# Nanobody variants against a cyclic nucleotide-binding protein

The target was a cyclic nucleotide-binding domain-containing protein from Dermacoccaceae, possibly one domain of a longer chain. The site was mostly helical, with hydrophobic and charged side chains lying close together.

Target sequence: MSSAQLKQILAGIDLFTGLSPAAIAQIAESGSNFRSGPGSNVITEGSKDSGLRVVLQGSANVVVGGEDRGQIGVGDYVGELSMIDGAPRSATITAGPEGVETFALSPMAFMPLVRNDGDIAAALLKTLVARLRKVEAAQK

Starting nanobody (VHH), 116 residues: QLQLVESGGGLVQAGGSMRLSCAASGSISGYLMGWHRQAPGKQRELVAAILDGAIIYDDSVKGRFTISRDNTKNTVYLQMNSLKVEDTAVYYCARINIFDLENLYWGQGTQVTVSS

Predicted complex (target, then binder):
Amino acid sequence: MSSAQLKQILAGIDLFTGLSPAAIAQIAESGSNFRSGPGSNVITEGSKDSGLRVVLQGSANVVVGGEDRGQIGVGDYVGELSMIDGAPRSATITAGPEGVETFALSPMAFMPLVRNDGDIAAALLKTLVARLRKVEAAQK
Amino acid sequence: QLQLVESGGGLVQAGGSMRLSCAASGSISGYLMGWHRQAPGKQRELVAAILDGAIIYDDSVKGRFTISRDNTKNTVYLQMNSLKVEDTAVYYCARINIFDLENLYWGQGTQVTVSS
Repeated sequence: MSSAQLKQILAGIDLFTGLSPAAIAQIAESGSNFRSGPGSNVITEGSKDSGLRVVLQGSANVVVGGEDRGQIGVGDYVGELSMIDGAPRSATITAGPEGVETFALSPMAFMPLVRNDGDIAAALLKTLVARLRKVEAAQK
Repeated sequence: QLQLVESGGGLVQAGGSMRLSCAASGSISGYLMGWHRQAPGKQRELVAAILDGAIIYDDSVKGRFTISRDNTKNTVYLQMNSLKVEDTAVYYCARINIFDLENLYWGQGTQVTVSS
């Protein structure tokens, strides 16, 4: 996966809406790529290895509470919100038949970027507040 | 478990100022914090939110209210200036749980009453 392809996938993530190319580059530099062989475990439900995980190549199967929830492929992601509060994994992810390459970004790596870059913090807050207001409006 | 205690409310004349405080029993660093208010017979509504140094205000309070935080004291503040009668409400501090936006954790609230 090229650096340009990773940045393009990251820029499409909802939480990162409105971030500059420079901010996306900082995010890409703060995470790590992992390769998982066919059928191997990538994420275990309930584990504390929280954070963003993005599929870069291949596919993965999603299981929640023992129930198959289908596949995720290139550009799909899990855990975007756990980067903020560190919540345990809500699903098990296993590599598909061809294996999977993922990008991982932990809360420990992400939150310093938010603290040190006002543009990242502002874009993130705008997205989160928009979600909150939508929920509050639906309750009326 | 986290406890949030609001203080600083009371009676104030229109045009006056008031500062609310929200003391947290645990760390607020890195969390999305907010002030909501609930006027009699109305739903709670977001007034202001802060994530680190980034801030958003409801349009009705923009330019009059200022949210801030002191992470060393685990405290969030709301400075309210140019108060209007329509600002009368119970004000609630929240640490916003982004995974369950329908069930936010609230403090007990502090009453603000603005008289004409």

The structures and binding effects described here were all computed, not measured. Numbering runs sequentially along each chain and follows no antibody scheme. Each round made one swap in the template, the best design up to that point.

## 1. Aspartate 52 to valine

Predicted binding rose when aspartate 52 in CDR2 became valine. Both side chains rested against target Arg115, and binder Ile96 gained a contact with target Leu132. The aspartate had shown no salt bridge to the arginine, so valine may have offered similar packing without the cost of stripping water from a charge. This variant became the template.

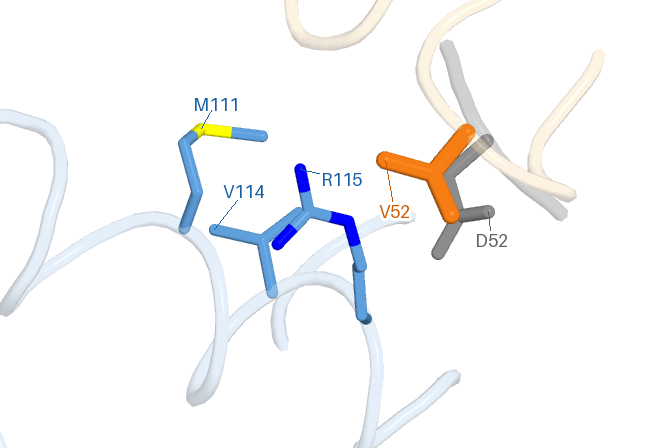
Aspartate 52 (gray) to valine (orange), with target Met111, Val114 and Arg115 in blue. Here and below, any dashes link polar atoms that lie close in one sampled model; the description keeps to bonds found in a majority of the models.

## 2. Valine 52 to tyrosine

Changing valine 52 to tyrosine gave a binder predicted to be about as effective as the template. The ring kept the contact with target Arg115 and reached Met111 and Val114, but binder Leu51 came off target Leu125. Gain and loss may have cancelled, and valine stayed.

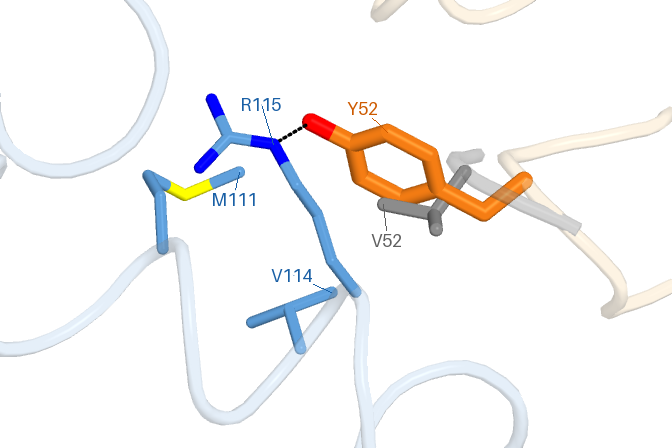
Valine 52 to tyrosine, beside target Met111, Val114 and Arg115.

## 3. Alanine 49 to valine

My reading of the prediction was that alanine 49 to valine left binding essentially unchanged. This CDR2 alanine had only grazed target Leu125 and Val129. Valine sat more firmly on Leu125, while binder Leu46 lost target Val129, apparently an even trade. The template kept alanine.

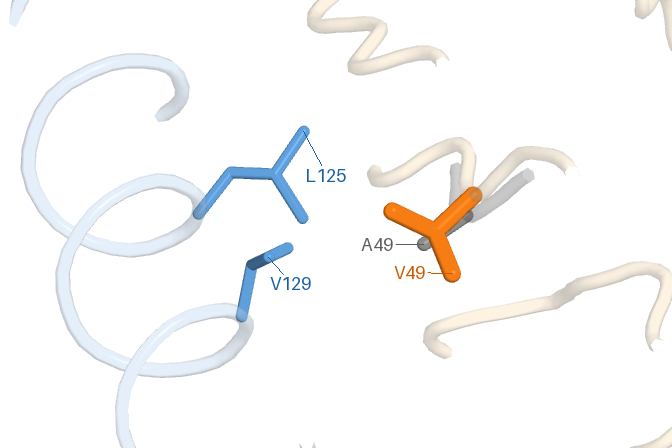
Alanine 49 to valine, with target Leu125 and Val129.

## 4. Valine 52 to leucine

Swapping valine 52 to leucine made modelled binding weaker. Leucine reached target Met111 and Val114, as tyrosine had, but let go of Arg115. The four residues tried here suggested a preference for an uncharged side chain that stayed against the arginine. Valine was retained.

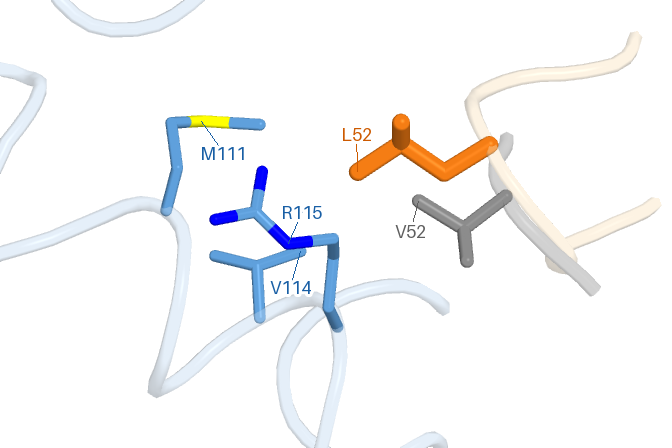
Valine 52 to leucine, near target Met111, Val114 and Arg115.

## 5. Glycine 26 to isoleucine

For glycine 26 to isoleucine, predicted binding moved in neither direction. Neither residue made a lasting target contact from this CDR1 position. Elsewhere, binder Gln43 gained a hydrogen bond to the backbone of target Gln139, and binder Leu51 met target Val114, without evident benefit. The swap was set aside.

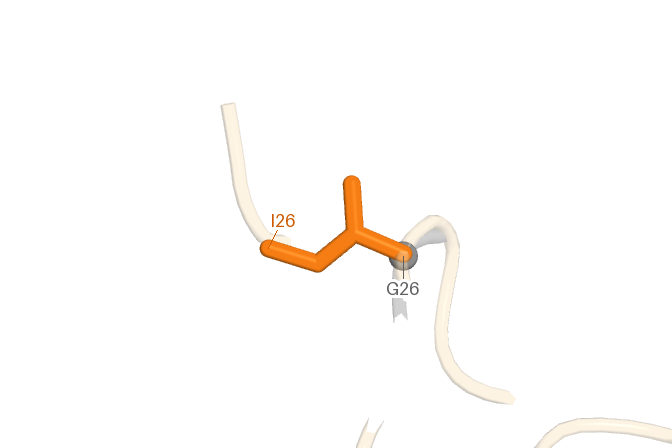
Glycine 26 to isoleucine, with the old binder overlaid on the new pose and no target residue close enough to draw.

## 6. Alanine 49 to lysine

Alanine 49 to lysine appeared to leave computed affinity far lower. The variant had no reliable bound arrangement, so its contacts could not be read. Alanine and valine had both fitted beside target Leu125, where a long, charged lysine probably lacked both room and water. Alanine stayed.

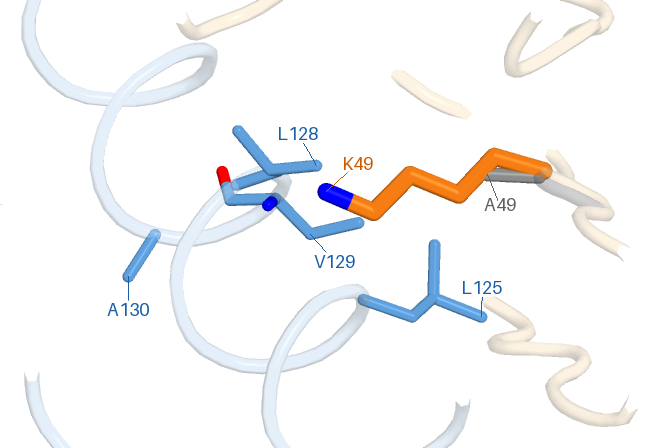
Alanine 49 to lysine, overlaid on the template's pose beside target Leu125, Leu128, Val129 and Ala130.

## 7. Leucine 51 to lysine

Predicted binding dropped steeply on changing leucine 51 to lysine. This CDR2 leucine had lain against target Leu125, whereas the variant could not be placed with confidence. The likely cause was a charge pushed onto a hydrophobic helix face, and the swap was discarded.

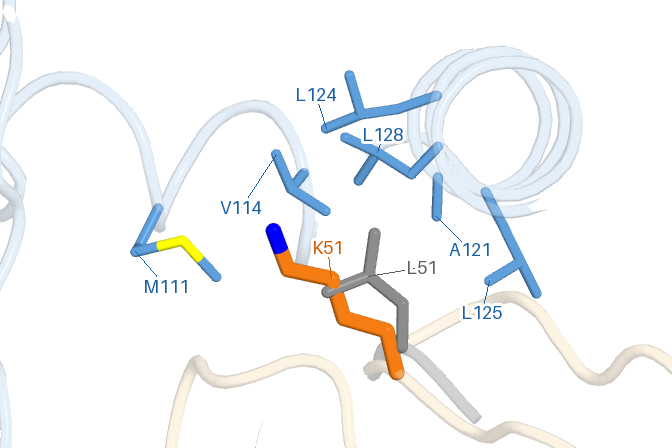
Leucine 51 to lysine, overlaid on the template's pose among target Met111, Val114, Ala121, Leu124, Leu125 and Leu128.

## 8. Leucine 101 to glutamine

Leucine 101 to glutamine gave a weaker predicted binder than the template. The CDR3 leucine had touched target Arg131 and Leu132, while glutamine lay against Val135. Binder Ile98 picked up both abandoned residues and binder Phe99 reached Arg131, but this did not compensate. The spot seemed to prefer a nonpolar side chain, and glutamine was not kept.

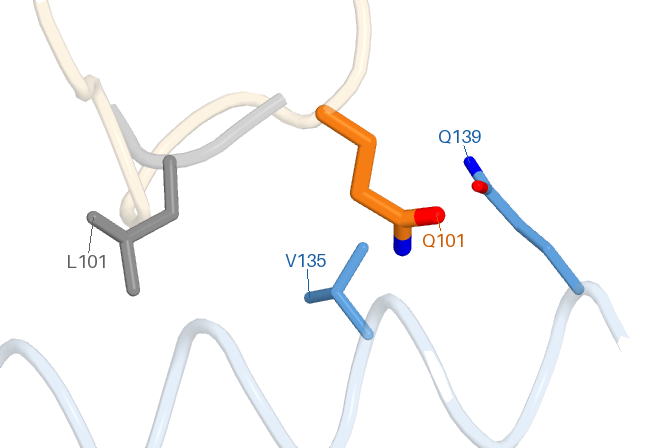
Leucine 101 to glutamine, with the old binder overlaid on the new pose near target Val135 and Gln139.

## 9. Asparagine 97 to alanine

Judging from the model, asparagine 97 to alanine left binding about the same. This CDR3 asparagine had no persistent target contact at that stage, and alanine only brushed target Glu80. Binder Phe99 moved from target Leu81 to Glu80, and binder Ile96 lost target Leu132, a reshuffle with little net effect. Asparagine remained.

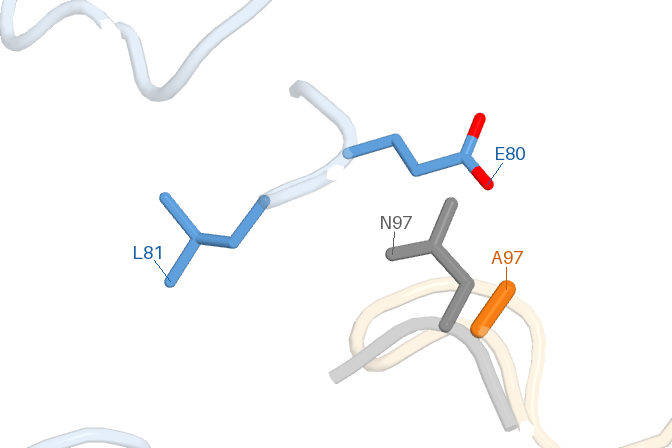
Asparagine 97 to alanine, with target Glu80 and Leu81.

## 10. Aspartate 100 to alanine

Aspartate 100 to alanine made no real difference to predicted binding. The CDR3 aspartate had no steady partner on the target, and alanine merely skimmed target Gly79, Glu80 and Leu81, presumably too lightly to matter. The template was unchanged.

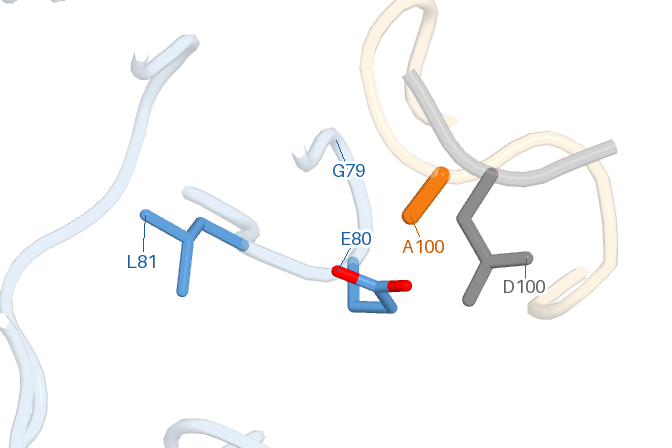
Aspartate 100 to alanine, beside target Gly79, Glu80 and Leu81.

## 11. Tyrosine 31 to leucine

With tyrosine 31 to leucine, computed binding showed no clear shift. The CDR1 tyrosine had not consistently engaged the target, and leucine only just reached target Ile84. The hydrogen bond from binder Gln43 to the backbone of target Gln139 appeared again, still without apparent benefit. Tyrosine stayed.

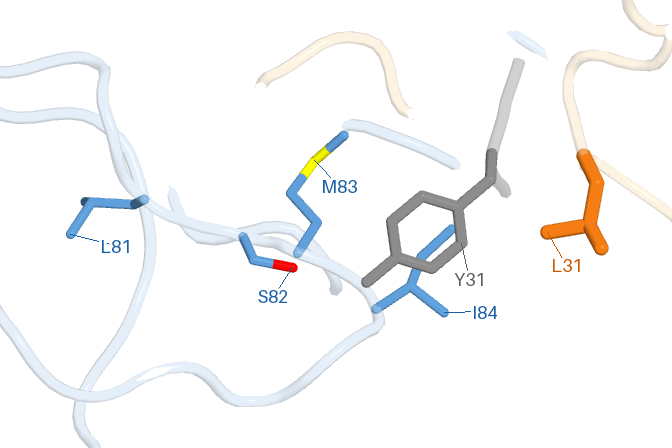
Tyrosine 31 to leucine, near target Leu81, Ser82, Met83 and Ile84.

## 12. Aspartate 100 to glutamine

Aspartate 100 to glutamine seemed to leave predicted affinity where it was. Neither side chain settled on the target. With acid, amide and methyl all performing alike, the position looked tolerant, and the template kept aspartate.

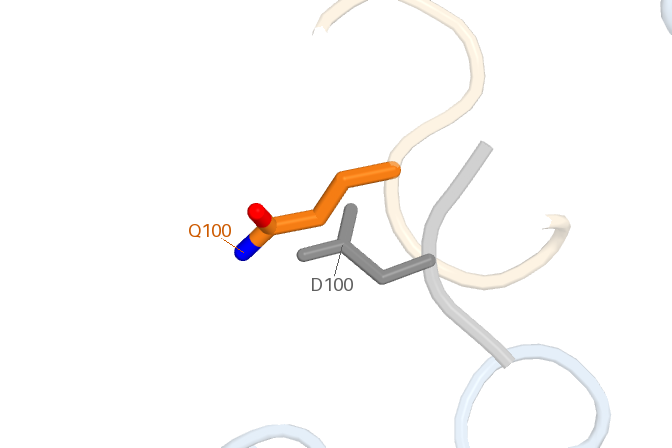
Aspartate 100 to glutamine, with the old binder overlaid on the new pose and no target residue near enough to show.

## 13. Leucine 51 to aspartate

Modelled binding fell sharply when leucine 51 became aspartate. Leucine had contacted target Leu125, but no trustworthy pose emerged for the variant. Both charges had now fared badly here, pointing to a need for hydrophobic packing. Leucine was retained.

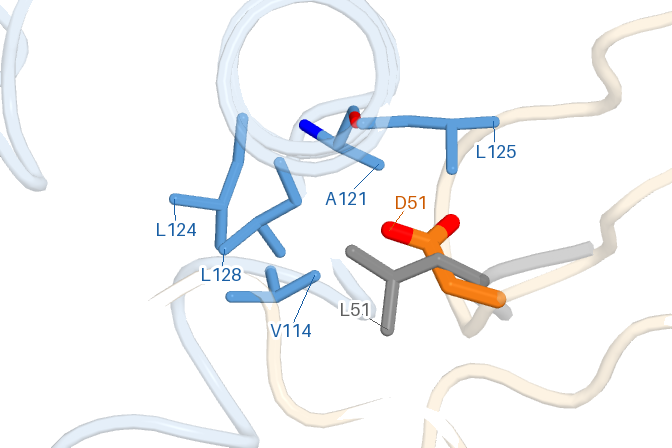
Leucine 51 to aspartate, overlaid on the template's pose among target Val114, Ala121, Leu124, Leu125 and Leu128.

## 14. Leucine 101 to isoleucine

Leucine 101 to isoleucine produced a binder predicted to be stronger than the template. Isoleucine held the same target residues, Arg131 and Leu132, while binder Tyr31 gained target Leu81 and binder Phe99 gained target Gly51. Unlike glutamine, it preserved the nonpolar surface, and its branching near the backbone may have seated the loop better. This became the template.

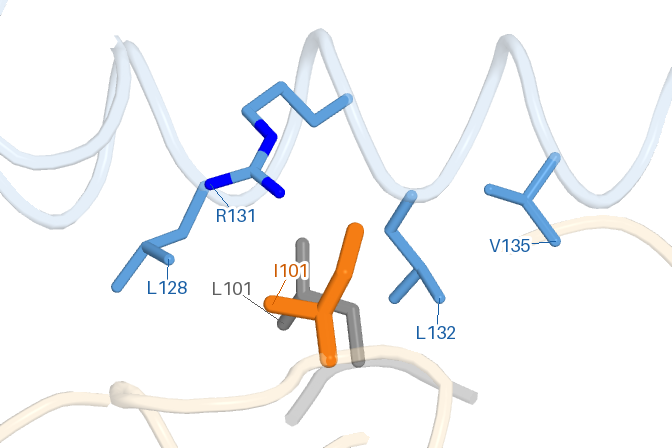
Leucine 101 to isoleucine, with target Leu128, Arg131, Leu132 and Val135.

## 15. Leucine 104 to isoleucine

By my reading of the model, leucine 104 to isoleucine strengthened binding. Both CDR3 residues only grazed target Leu132, so the local contact did not explain the gain. Elsewhere, binder Tyr31 moved from target Leu81 to Ile84, binder Asn97 also met Ile84, and the backbone of binder Leu46 formed a hydrogen bond to target Glu136. Binder Phe99 lost target Gly51 and Leu52. The benefit was perhaps indirect, and the swap was carried forward.

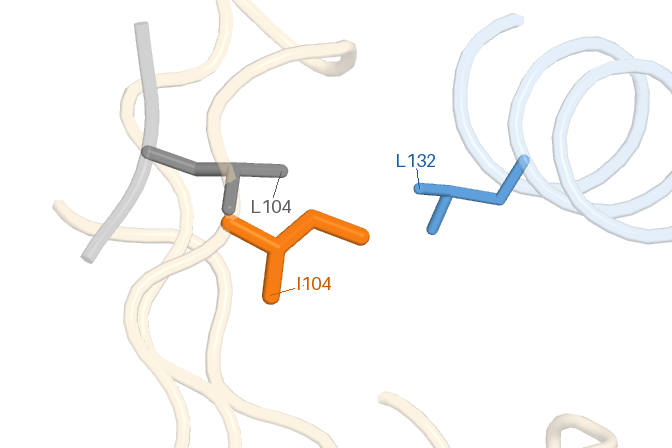
Leucine 104 to isoleucine, beside target Leu132.

## 16. Leucine 32 to glutamate

Leucine 32 to glutamate made predicted binding far weaker. The CDR1 leucine had rested on target Leu128, and the variant gave no dependable complex. Burying a carboxylate against that nonpolar helix face was probably too costly, and leucine stayed.

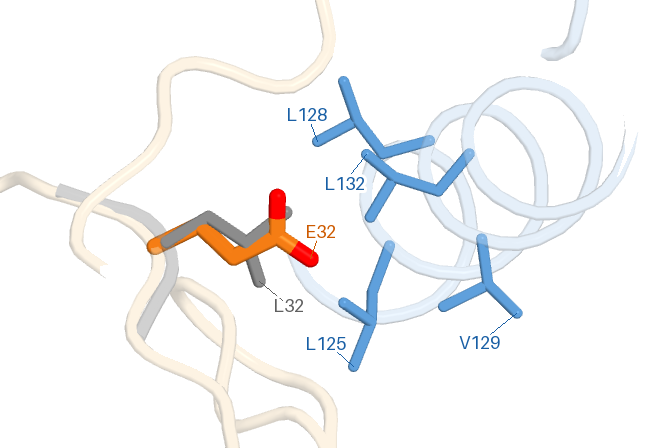
Leucine 32 to glutamate, overlaid on the template's pose near target Leu125, Leu128, Val129 and Leu132.

## The resulting design and the target's preferences

The best design was that of round 15. It carried Val52, Ile101 and Ile104 and was predicted to bind far better than the start, with a confidently modelled interface.

Final sequence: QLQLVESGGGLVQAGGSMRLSCAASGSISGYLMGWHRQAPGKQRELVAAILVGAIIYDDSVKGRFTISRDNTKNTVYLQMNSLKVEDTAVYYCARINIFDIENIYWGQGTQVTVSS

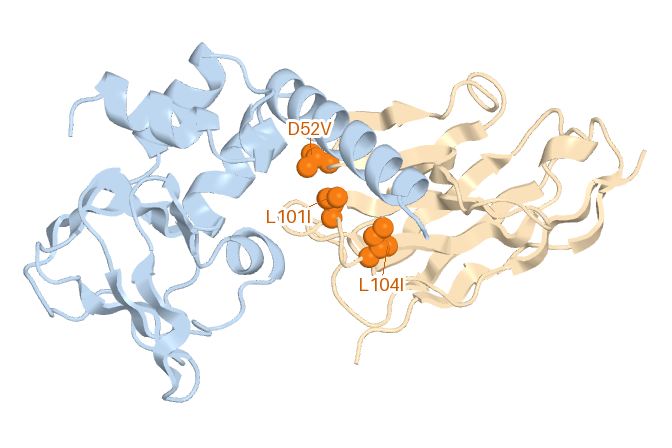
The final complex, with the target pale blue, the binder pale orange and the side chains that differ from the start as orange spheres.

The predictions favored a hydrophobic binder surface along the target helix bearing Leu125, Leu128, Val129 and Leu132. Binder Leu32 and Leu51 lay on it, joined by Leu46, Ala54, Ile56 and Ile96. In CDR3, Ile98 and Phe99 covered a neighboring patch that included target Leu15, Phe16, Ile84 and Phe110. Polar links included a hydrogen bond from binder His36 to target Glu136 and a salt bridge from binder Asp58 to target Arg133. Of these binder positions, only 32 and 51 were tested by swaps.

Elsewhere on the binder, the models preferred an uncharged residue at 52 that stayed on target Arg115, a small nonpolar one at 49, and isoleucine over leucine at 101 and 104. The swaps tried at 26, 31, 97 and 100 mattered little. The predictions argued against leucine at 52, glutamine at 101 and, most strongly, the charged side chains tried at 32, 49 and 51.